# Tuning a nanobody against a bacterial PIN domain

Target, a bacterial PIN domain-containing protein (possibly one domain of it): MKYLLDTCVISEVIKPRADKNVISWVKNQNEESLYLSVLTFGEIEKGIEKSPDEARKRKLQLWVEEDLKKRFEGRIIPPLPAMESEREGW

Starting nanobody: QVQLQESGGGLVQPGGSLRLSCAASGDVDDIYSLGWYRQSPGKQRELVATIYKYGGTRHVYSVKGRFTISRENAKNAWYLQMNSLKPEDTGVYYCHARDYDLDHSWGQGTQVTVSS

Structure prediction before any mutation:
């Protein structure tokens, strides 16, 4: 089963004392079944830009580029195009 | 601060196996992610495998399952089992940890050489 993670889950898993229910759920999933959308990355980046701590902001921006994007490489869903009738088998 | 120490590198023939070990000490409860990077001659350091403490477990980040990452929480240690080694796997292997302040910690590196 494939799951699209939202911004709240991503924000939670980088906390030292994250919500136990969120962590337990993520730990029980196959890593390859977890996906992010391009829109979720946009939300994360926008939230980071609002941070008042400039040093933390820069660290989070680098973390997005060097850690988060690499972790989900190949598992990032672009905005959906309009449905096309020539798609094979569906 | 987290201090990391690698071991297990060496010279091996193509098709052989090695097991790398990393021991962590210091502020080990602050680790957000742990793993292995490698640097081949003339190239930039690249990710090999990572385990995220709370964000899920990625056991192996390798081509076709040749490498397997594992951890032993009781010893604050993690391992890279490398099977079916190829000459292109030659390089310096670094254990790596990242804390919740998003700071990196690196070991000193261990040489792996795959040569006939």
């Amino acid at each position: 089963m494939k799951y699209l993670l939202d911004t709240c889950v991503i924000s939670e898993v980088i906390k030292p004392r994250a919500d136990k229910n969120v962590i337990s759920w993520v730990k029980n999933q196959n890593e390859e079944s977890l996906y992010l959308s391009v829109l979720t990355f946009g939300e994360i980046e926008k939230g980071i830009e609002k941070s008042p701590d400039e040093a933390r902001k820069r660290k989070l921006q680098l973390w997005v580029e060097e850690d988060l994007k690499k972790r989900f490489e190949g598992r990032i869903i672009p905005p959906l195009p309009a449905m096309e009738s020539e798609r094979e088998g569906w | 601060q987290v201090q990391l120490q690698e071991s297990g590198g060496g010279l091996v023939q193509p098709g052989g196996s090695l097991r790398l070990s990393c021991a962590a000490s210091g502020d080990v409860d602050d680790i957000y992610s742990l793993g292995w990077y490698r640097q081949s001659p003339g190239k930039q350091r690249e990710l090999v495998a990572t385990i995220y403490k709370y964000g899920g477990t990625r056991h192996v980040y390798s081509v076709k399952g040749r490498f397997t990452i594992s951890r032993e929480n009781a010893k604050n240690a993690w391992y890279l089992q490398m099977n079916s080694l190829k000459p292109e796997d030659t390089g310096v292997y670094y254990c790596h940890a990242r804390d919740y302040d998003l700071d990196h910690s690196w070991g000193q590196g261990t040489q792996v050489t795959v040569s006939s």

The site is mostly helical. It includes the target's hydrophobic V13, I14, I23, V26, L60, L62 and W63, charged residues such as E31, K59, E66, D67, K70 and R71, and the loop residues K15, P16 and E73.

All structures and outcomes here are model predictions, and none has been checked by experiment. Numbering runs sequentially along each chain, not by an antibody scheme. Mutations are always in the nanobody, and each step is compared with the current lead, initially the starting design.

## Step 1: Y54F, G55N, Y100R

Q: What happens when CDR2 and CDR3 change together through Y54F, G55N and Y100R?

A: The step is predicted to be harmful, and the lead stays. In the lead, Y54 rests on target I23, the G55 backbone hydrogen-bonds to target R71, and Y100 covers target I14, K15 and P16. The variant cannot be placed reliably. Arginine may be a poor fit beside that lysine.

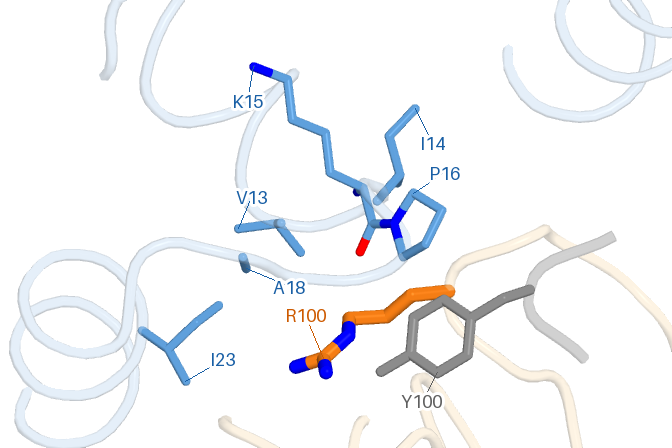
Y100R near target I14, K15 and P16, with the old side chain gray, the new one orange and target residues blue. In every panel, a dashed line is a polar contact in that particular model; the text follows the consensus of the predictions, so the two can differ.

## Step 2: Y32A, Y54E, L102D

Q: How do Y32A, Y54E and L102D, one in each CDR, fare?

A: They are predicted to be harmful and are dropped. Y32 loses the ring that meets target I14, while acids replace side chains lying against target I23, L60 and W63. No dependable pose emerges, plausibly because so much nonpolar surface is gone.

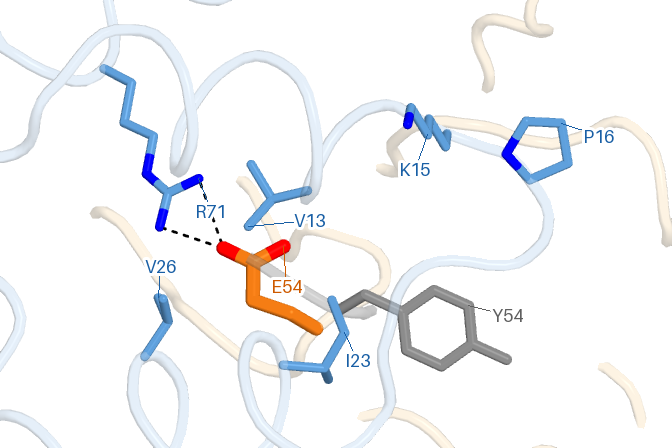
Y54E near target V13, I23 and V26.

## Step 3: K53T, L102D

Q: What if L102D comes with K53T in CDR2?

A: This pair is also predicted to be harmful, so the lead stands. K53 only grazes target K27, whereas L102 nestles against target K59, L60 and W63. With the pose uncertain, burying a charge at 102 is the likelier cause, though it is not tested alone.

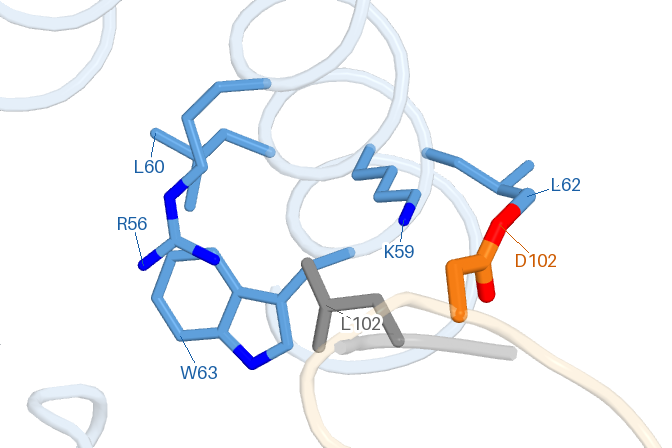
L102D near target K59, L60 and W63.

## Step 4: Y54L, G55W, Y100V

Q: What do the hydrophobic mutations Y54L, G55W and Y100V do?

A: They are predicted to be harmful and are discarded. The rings on target I23 and I14 to P16 give way to smaller side chains, and tryptophan may crowd the backbone bond to target R71. The model finds no convincing placement.

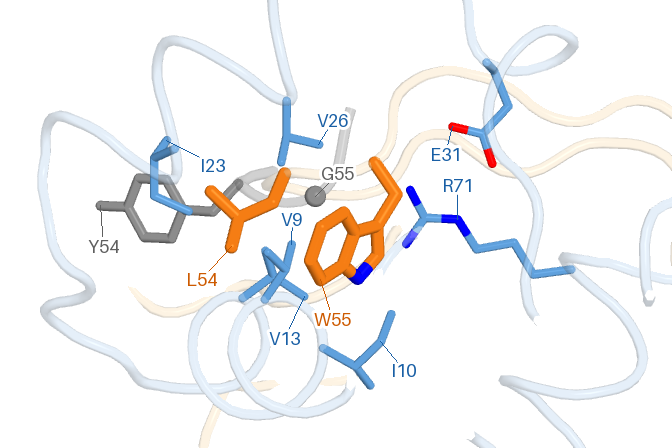
G55W and Y54L, laid onto the earlier design's pose, near target I23, V26 and R71.

## Step 5: Y54I, G56T

Q: How does CDR2 respond to Y54I and G56T?

A: The combination is predicted to be harmful, leaving the lead unchanged. Y54 meets target I23, and G56 just brushes target E31 and R71. The variant has no settled pose; two β-branched residues may restrict this glycine-rich turn.

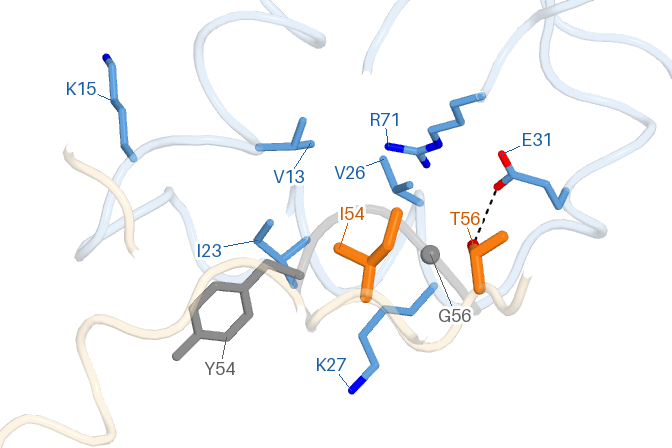
Y54I and G56T near target I23, E31 and R71.

## Step 6: D30N, R98Y, H104R

Q: What follows from D30N in CDR1 with R98Y and H104R in CDR3?

A: The step is predicted to be harmless, about level with the lead, and is not adopted. Position 98 gives up its salt bridge to target D67 but lies against target W63, E66 and D67. Position 30 makes no lasting contact, and 104 stays peripheral. Binder K64 gains a salt bridge to target E32, so gains and losses may cancel.

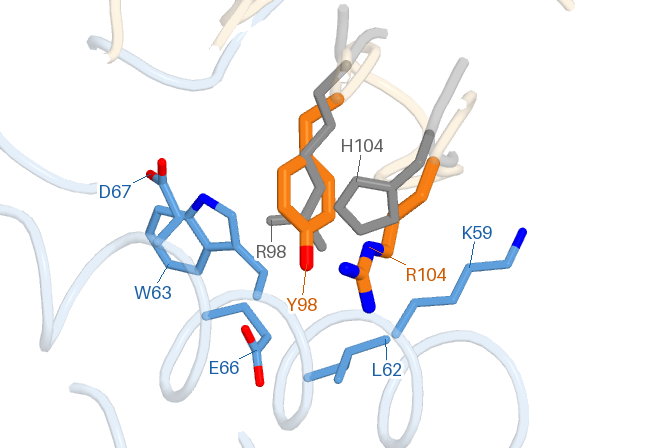
R98Y and H104R near target L62, W63, E66 and D67.

## Step 7: Y32P, Y52T, Y100S

Q: What comes of replacing three tyrosines through Y32P, Y52T and Y100S?

A: The result is predicted to be harmful, and the lead is kept. The old rings cover target I14 to P16, D67 and R71, with Y52 also hydrogen-bonding to D67. Smaller residues probably cannot fill that space, and the binder's position becomes unclear.

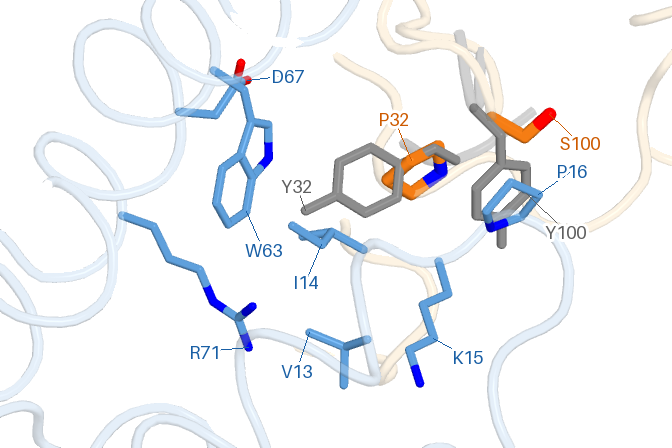
Y100S and Y32P near target I14, K15 and P16.

## Step 8: Y32L, G56I, D101M

Q: How do Y32L, G56I and D101M perform together?

A: They are predicted to be harmful and are set aside. In the lead, Y32 meets target I14, G56 skims target E31 and R71, and the D101 backbone bonds to target K59. Without a trustworthy pose, contacts cannot identify the cause.

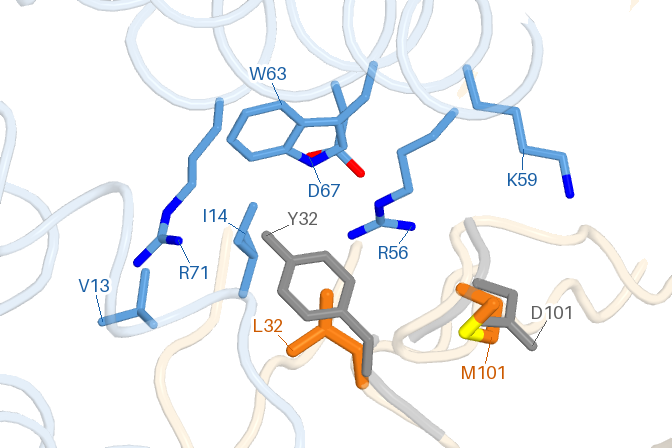
D101M and Y32L, laid onto the earlier design's pose, near target I14, K59 and W63.

## Step 9: Y32L, Y100H, H104R

Q: What if Y32L is paired with Y100H and H104R?

A: This set is predicted to be very helpful and becomes the current lead. L32 keeps the contact with target I14. H100 sits against target K15 and P16 and hydrogen-bonds to the backbone of I14 and K15, suggesting that a compact polar ring suits this spot. R104 now reaches target L62 and forms a salt bridge with E66.

Binder S33 takes over from Y52 in bonding to target D67. The binder's G56 backbone gains a bond to target E31, and its R58 one to the target E73 backbone. No single mutation can take the credit.

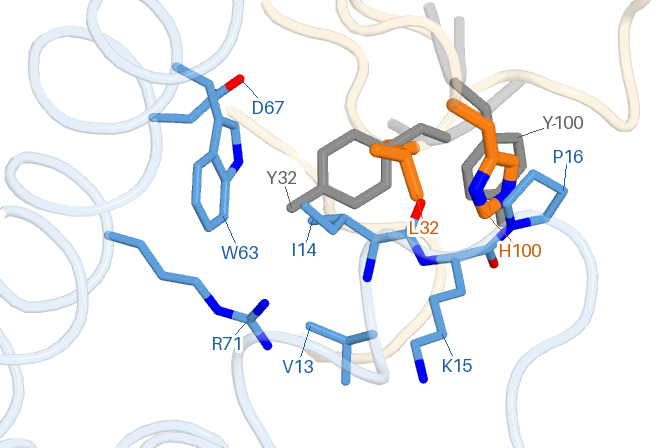
Y100H and Y32L near target I14, K15, P16 and W63.

## Step 10: Y52A, G56N

Q: What is the effect of Y52A and G56N in CDR2?

A: The pair is predicted to be very harmful and is rejected. A52 hardly reaches target R71, which tyrosine covered. N56 bonds to the backbone of target K27 and Q29, replacing the bond to E31. Binder R58 loses target K70 and E73, and new contacts from binder T57 and Y61 apparently do not compensate.

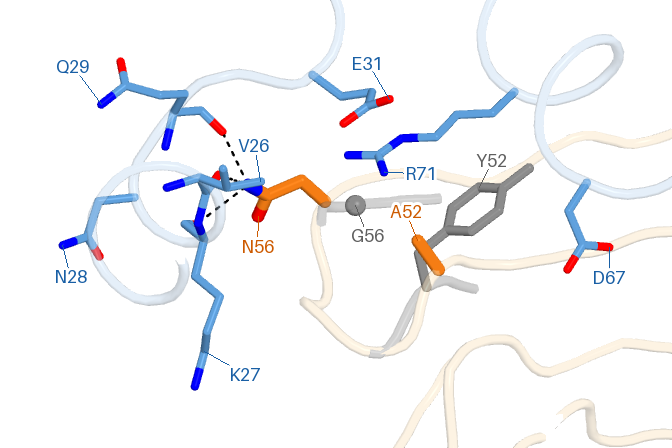
G56N and Y52A near target K27, Q29, E31 and R71.

## Step 11: L32Y, R98Y, R104S

Q: How does the lead take L32Y, R98Y and R104S?

A: The trio is predicted to be harmful and is not kept. Y32 holds target I14 and adds a hydrogen bond to target R71. However, the salt bridges from 98 and 104 to target E66 and D67 vanish, and S104 makes no stable contact. Losing both arginines may leave this acidic patch poorly matched.

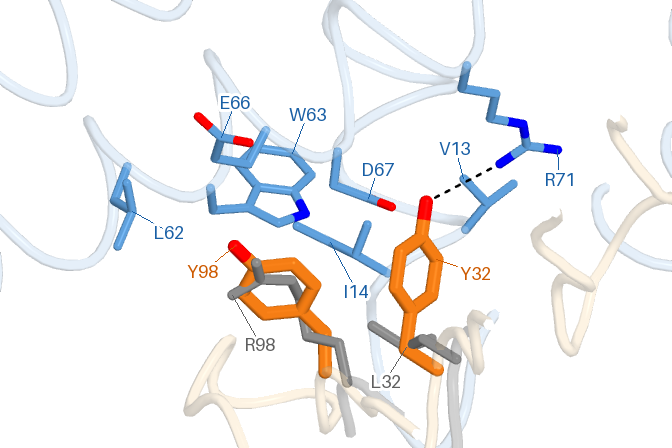
R98Y and L32Y near target I14, W63, E66 and D67.

## Step 12: D30M, R98Y

Q: What happens when R98Y accompanies D30M in CDR1?

A: This step is predicted to be helpful, and both mutations enter the lead. M30 leans on target P16, where aspartate had no lasting partner. Y98 trades salt bridges for a hydrogen bond to target E66 while covering W63, E66 and D67. Binder L32 also reaches target W63. Added nonpolar contact may explain the gain, and unlike step 11, R104 is retained.

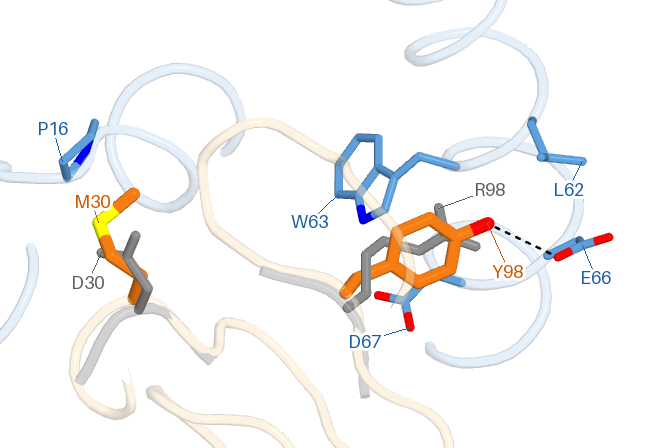
R98Y and D30M near target P16, W63, E66 and D67.

## Step 13: S33H, H100M

Q: What do S33H in CDR1 and H100M in CDR3 bring?

A: They are predicted to be very harmful, so the lead holds. S33 bonds to target D67, and H100 to the backbone of target I14 and K15. Methionine cannot replace those side-chain bonds, and histidine may be too bulky at 33. No credible pose remains.

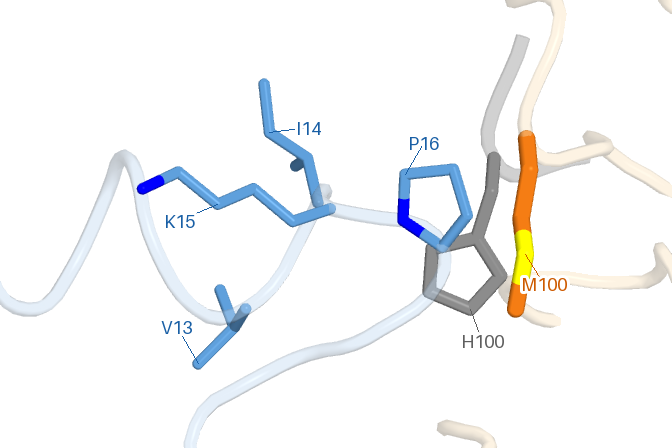
H100M near target I14, K15 and P16.

## Step 14: L32F, Y98S, L102R

Q: How do L32F, Y98S and L102R work out?

A: These mutations are predicted to be very harmful and are abandoned. All three original residues touch target W63, and the variant cannot be positioned with confidence. Removing a ring and putting a positive charge beside target K59 probably disrupts this cluster.

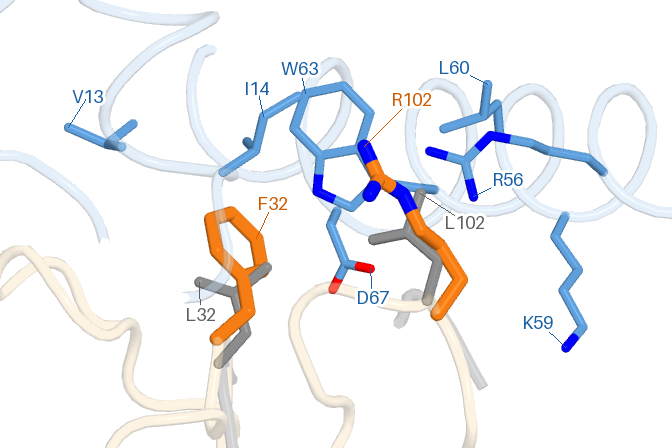
L102R and L32F near target I14, K59, L60 and W63.

## Step 15: Y54W, G55R

Q: What results from the larger CDR2 residues Y54W and G55R?

A: The change is predicted to be very harmful, and the lead is unaltered. W54 keeps target V13 and gains V26, but loses I23, K27 and the backbone bond to R71. R55, where glycine made little contact, forms a salt bridge with target E31, while binder G56 loses its bond there. The new bridge seems not to repay the rearrangement.

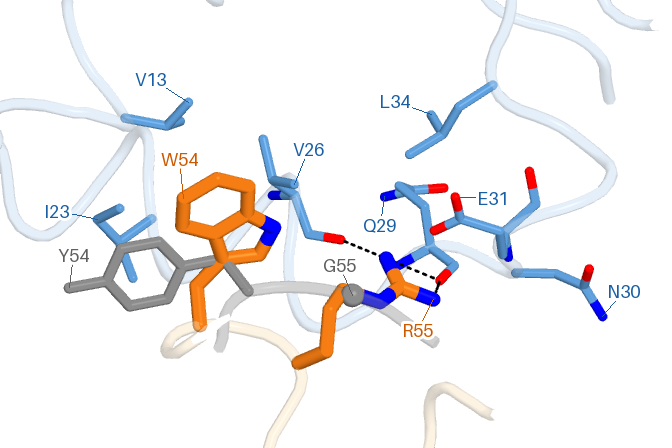
Y54W and G55R near target V13, I23, V26 and E31.

## Step 16: R58Y, H100V

Q: What about R58Y in CDR2 with H100V in CDR3?

A: Together they are predicted to be harmful, and neither is carried forward. Y58 stays on target K70 and swaps a salt bridge with E73 for a hydrogen bond. V100 touches only target P16, losing the bonds to I14 and K15, and binder M30 slips off P16. The weakened hold on this loop is a plausible cause.

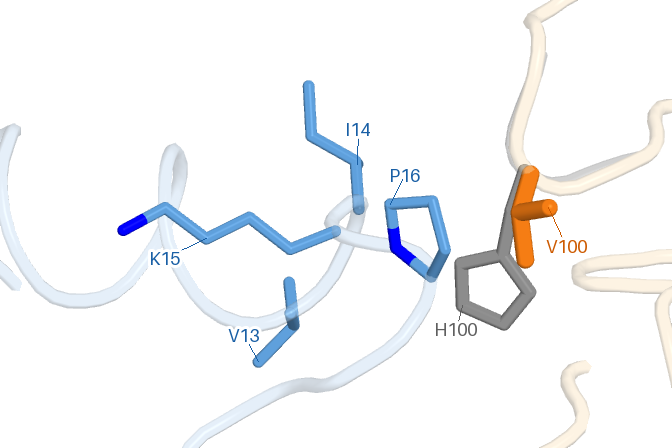
H100V near target I14, K15 and P16.

## Step 17: S33P, Y54G

Q: How does the design handle S33P and Y54G?

A: The step is predicted to be very harmful and is dropped. Proline lacks the hydroxyl that can bond to target D67, and glycine removes the ring lying on target V13, I23 and K27. Either loss could explain why no reliable pose is found.

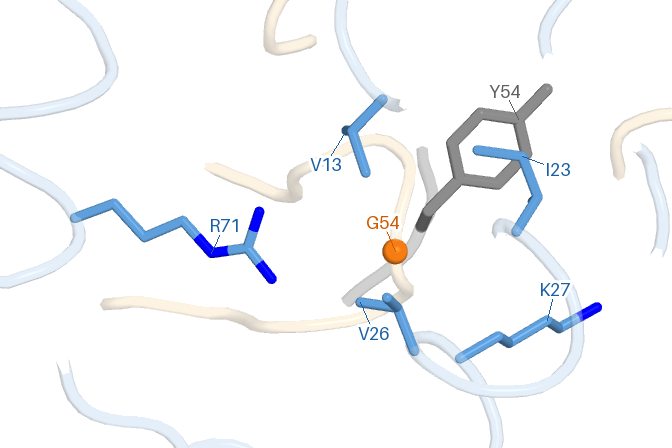
Y54G near target V13, I23 and K27.

## Step 18: R58Y, Y98F

Q: What if R58Y is combined with Y98F?

A: The pair is predicted to be helpful and becomes the current lead. Y58 again rests on target K70 and E73 and hydrogen-bonds to E73. F98 still covers target W63, E66 and D67, though both its hydrogen bond and binder R104's salt bridge to E66 disappear. Ring packing may matter more than those bonds, but the contacts do not clearly explain the gain.

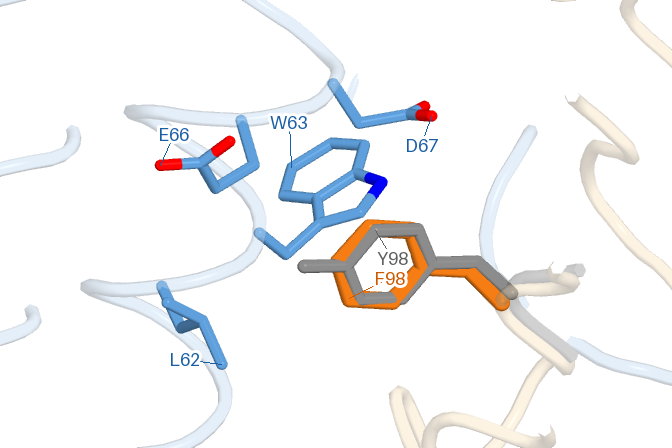
Y98F near target W63, E66 and D67.

## Step 19: Y58Q, F98Y

Q: What do Y58Q and the reversal F98Y do?

A: They are predicted to be harmful, so the lead stays. Q58 leaves target K70 and E73 and only skims E31, R71 and R75. Y98 and binder R104 regain their bonds to target E66, which apparently cannot offset losing the ring at 58.

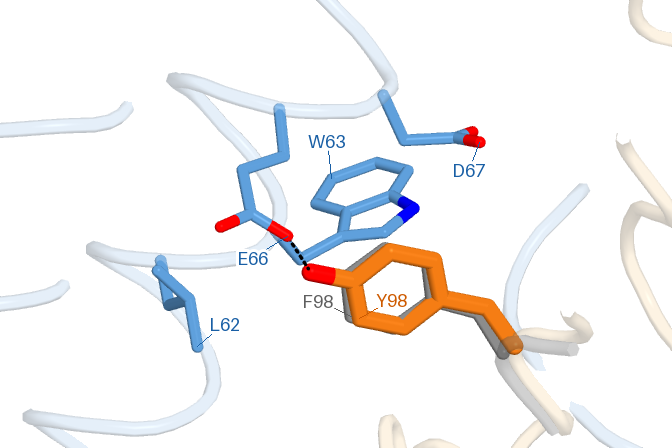
F98Y near target W63, E66 and D67.

## What this target wants from a binder

The best design comes from step 18 and carries D30M, Y32L, R58Y, R98F, Y100H and H104R. It is predicted to be far better than the start, with a confidently modelled interface.

Final nanobody: QVQLQESGGGLVQPGGSLRLSCAASGDVDMILSLGWYRQSPGKQRELVATIYKYGGTYHVYSVKGRFTISRENAKNAWYLQMNSLKPEDTGVYYCHAFDHDLDRSWGQGTQVTVSS

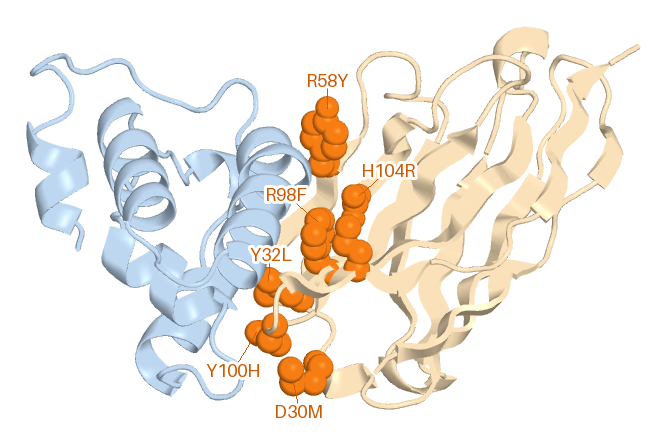
The whole final complex, with the target pale blue, the binder pale orange and side chains that differ from the start as orange spheres.

Because mutations always come in groups, preferences at single positions are inferences. The predictions favor nonpolar side chains around target W63, supplied by binder L32, F98 and L102, with M30 on target P16. They favor histidine at 100 for bonding to the backbone of target I14 and K15, and serine at 33 for target D67. Binder D103 pairs with target K59, and R104 rests on target L62.

In CDR2, they favor tyrosines at 52, 54 and 58, facing target R71, I23 and K27, and K70 and E73, respectively. Glycines at 55 and 56 probably let the turn approach target E31.

The predictions argue against a charge at 102, bulk at 55 or 56, and replacing S33, Y54 or H100. They also discourage stripping the rings from 52, 58 or 98, or counting on a new salt bridge to make up for lost packing.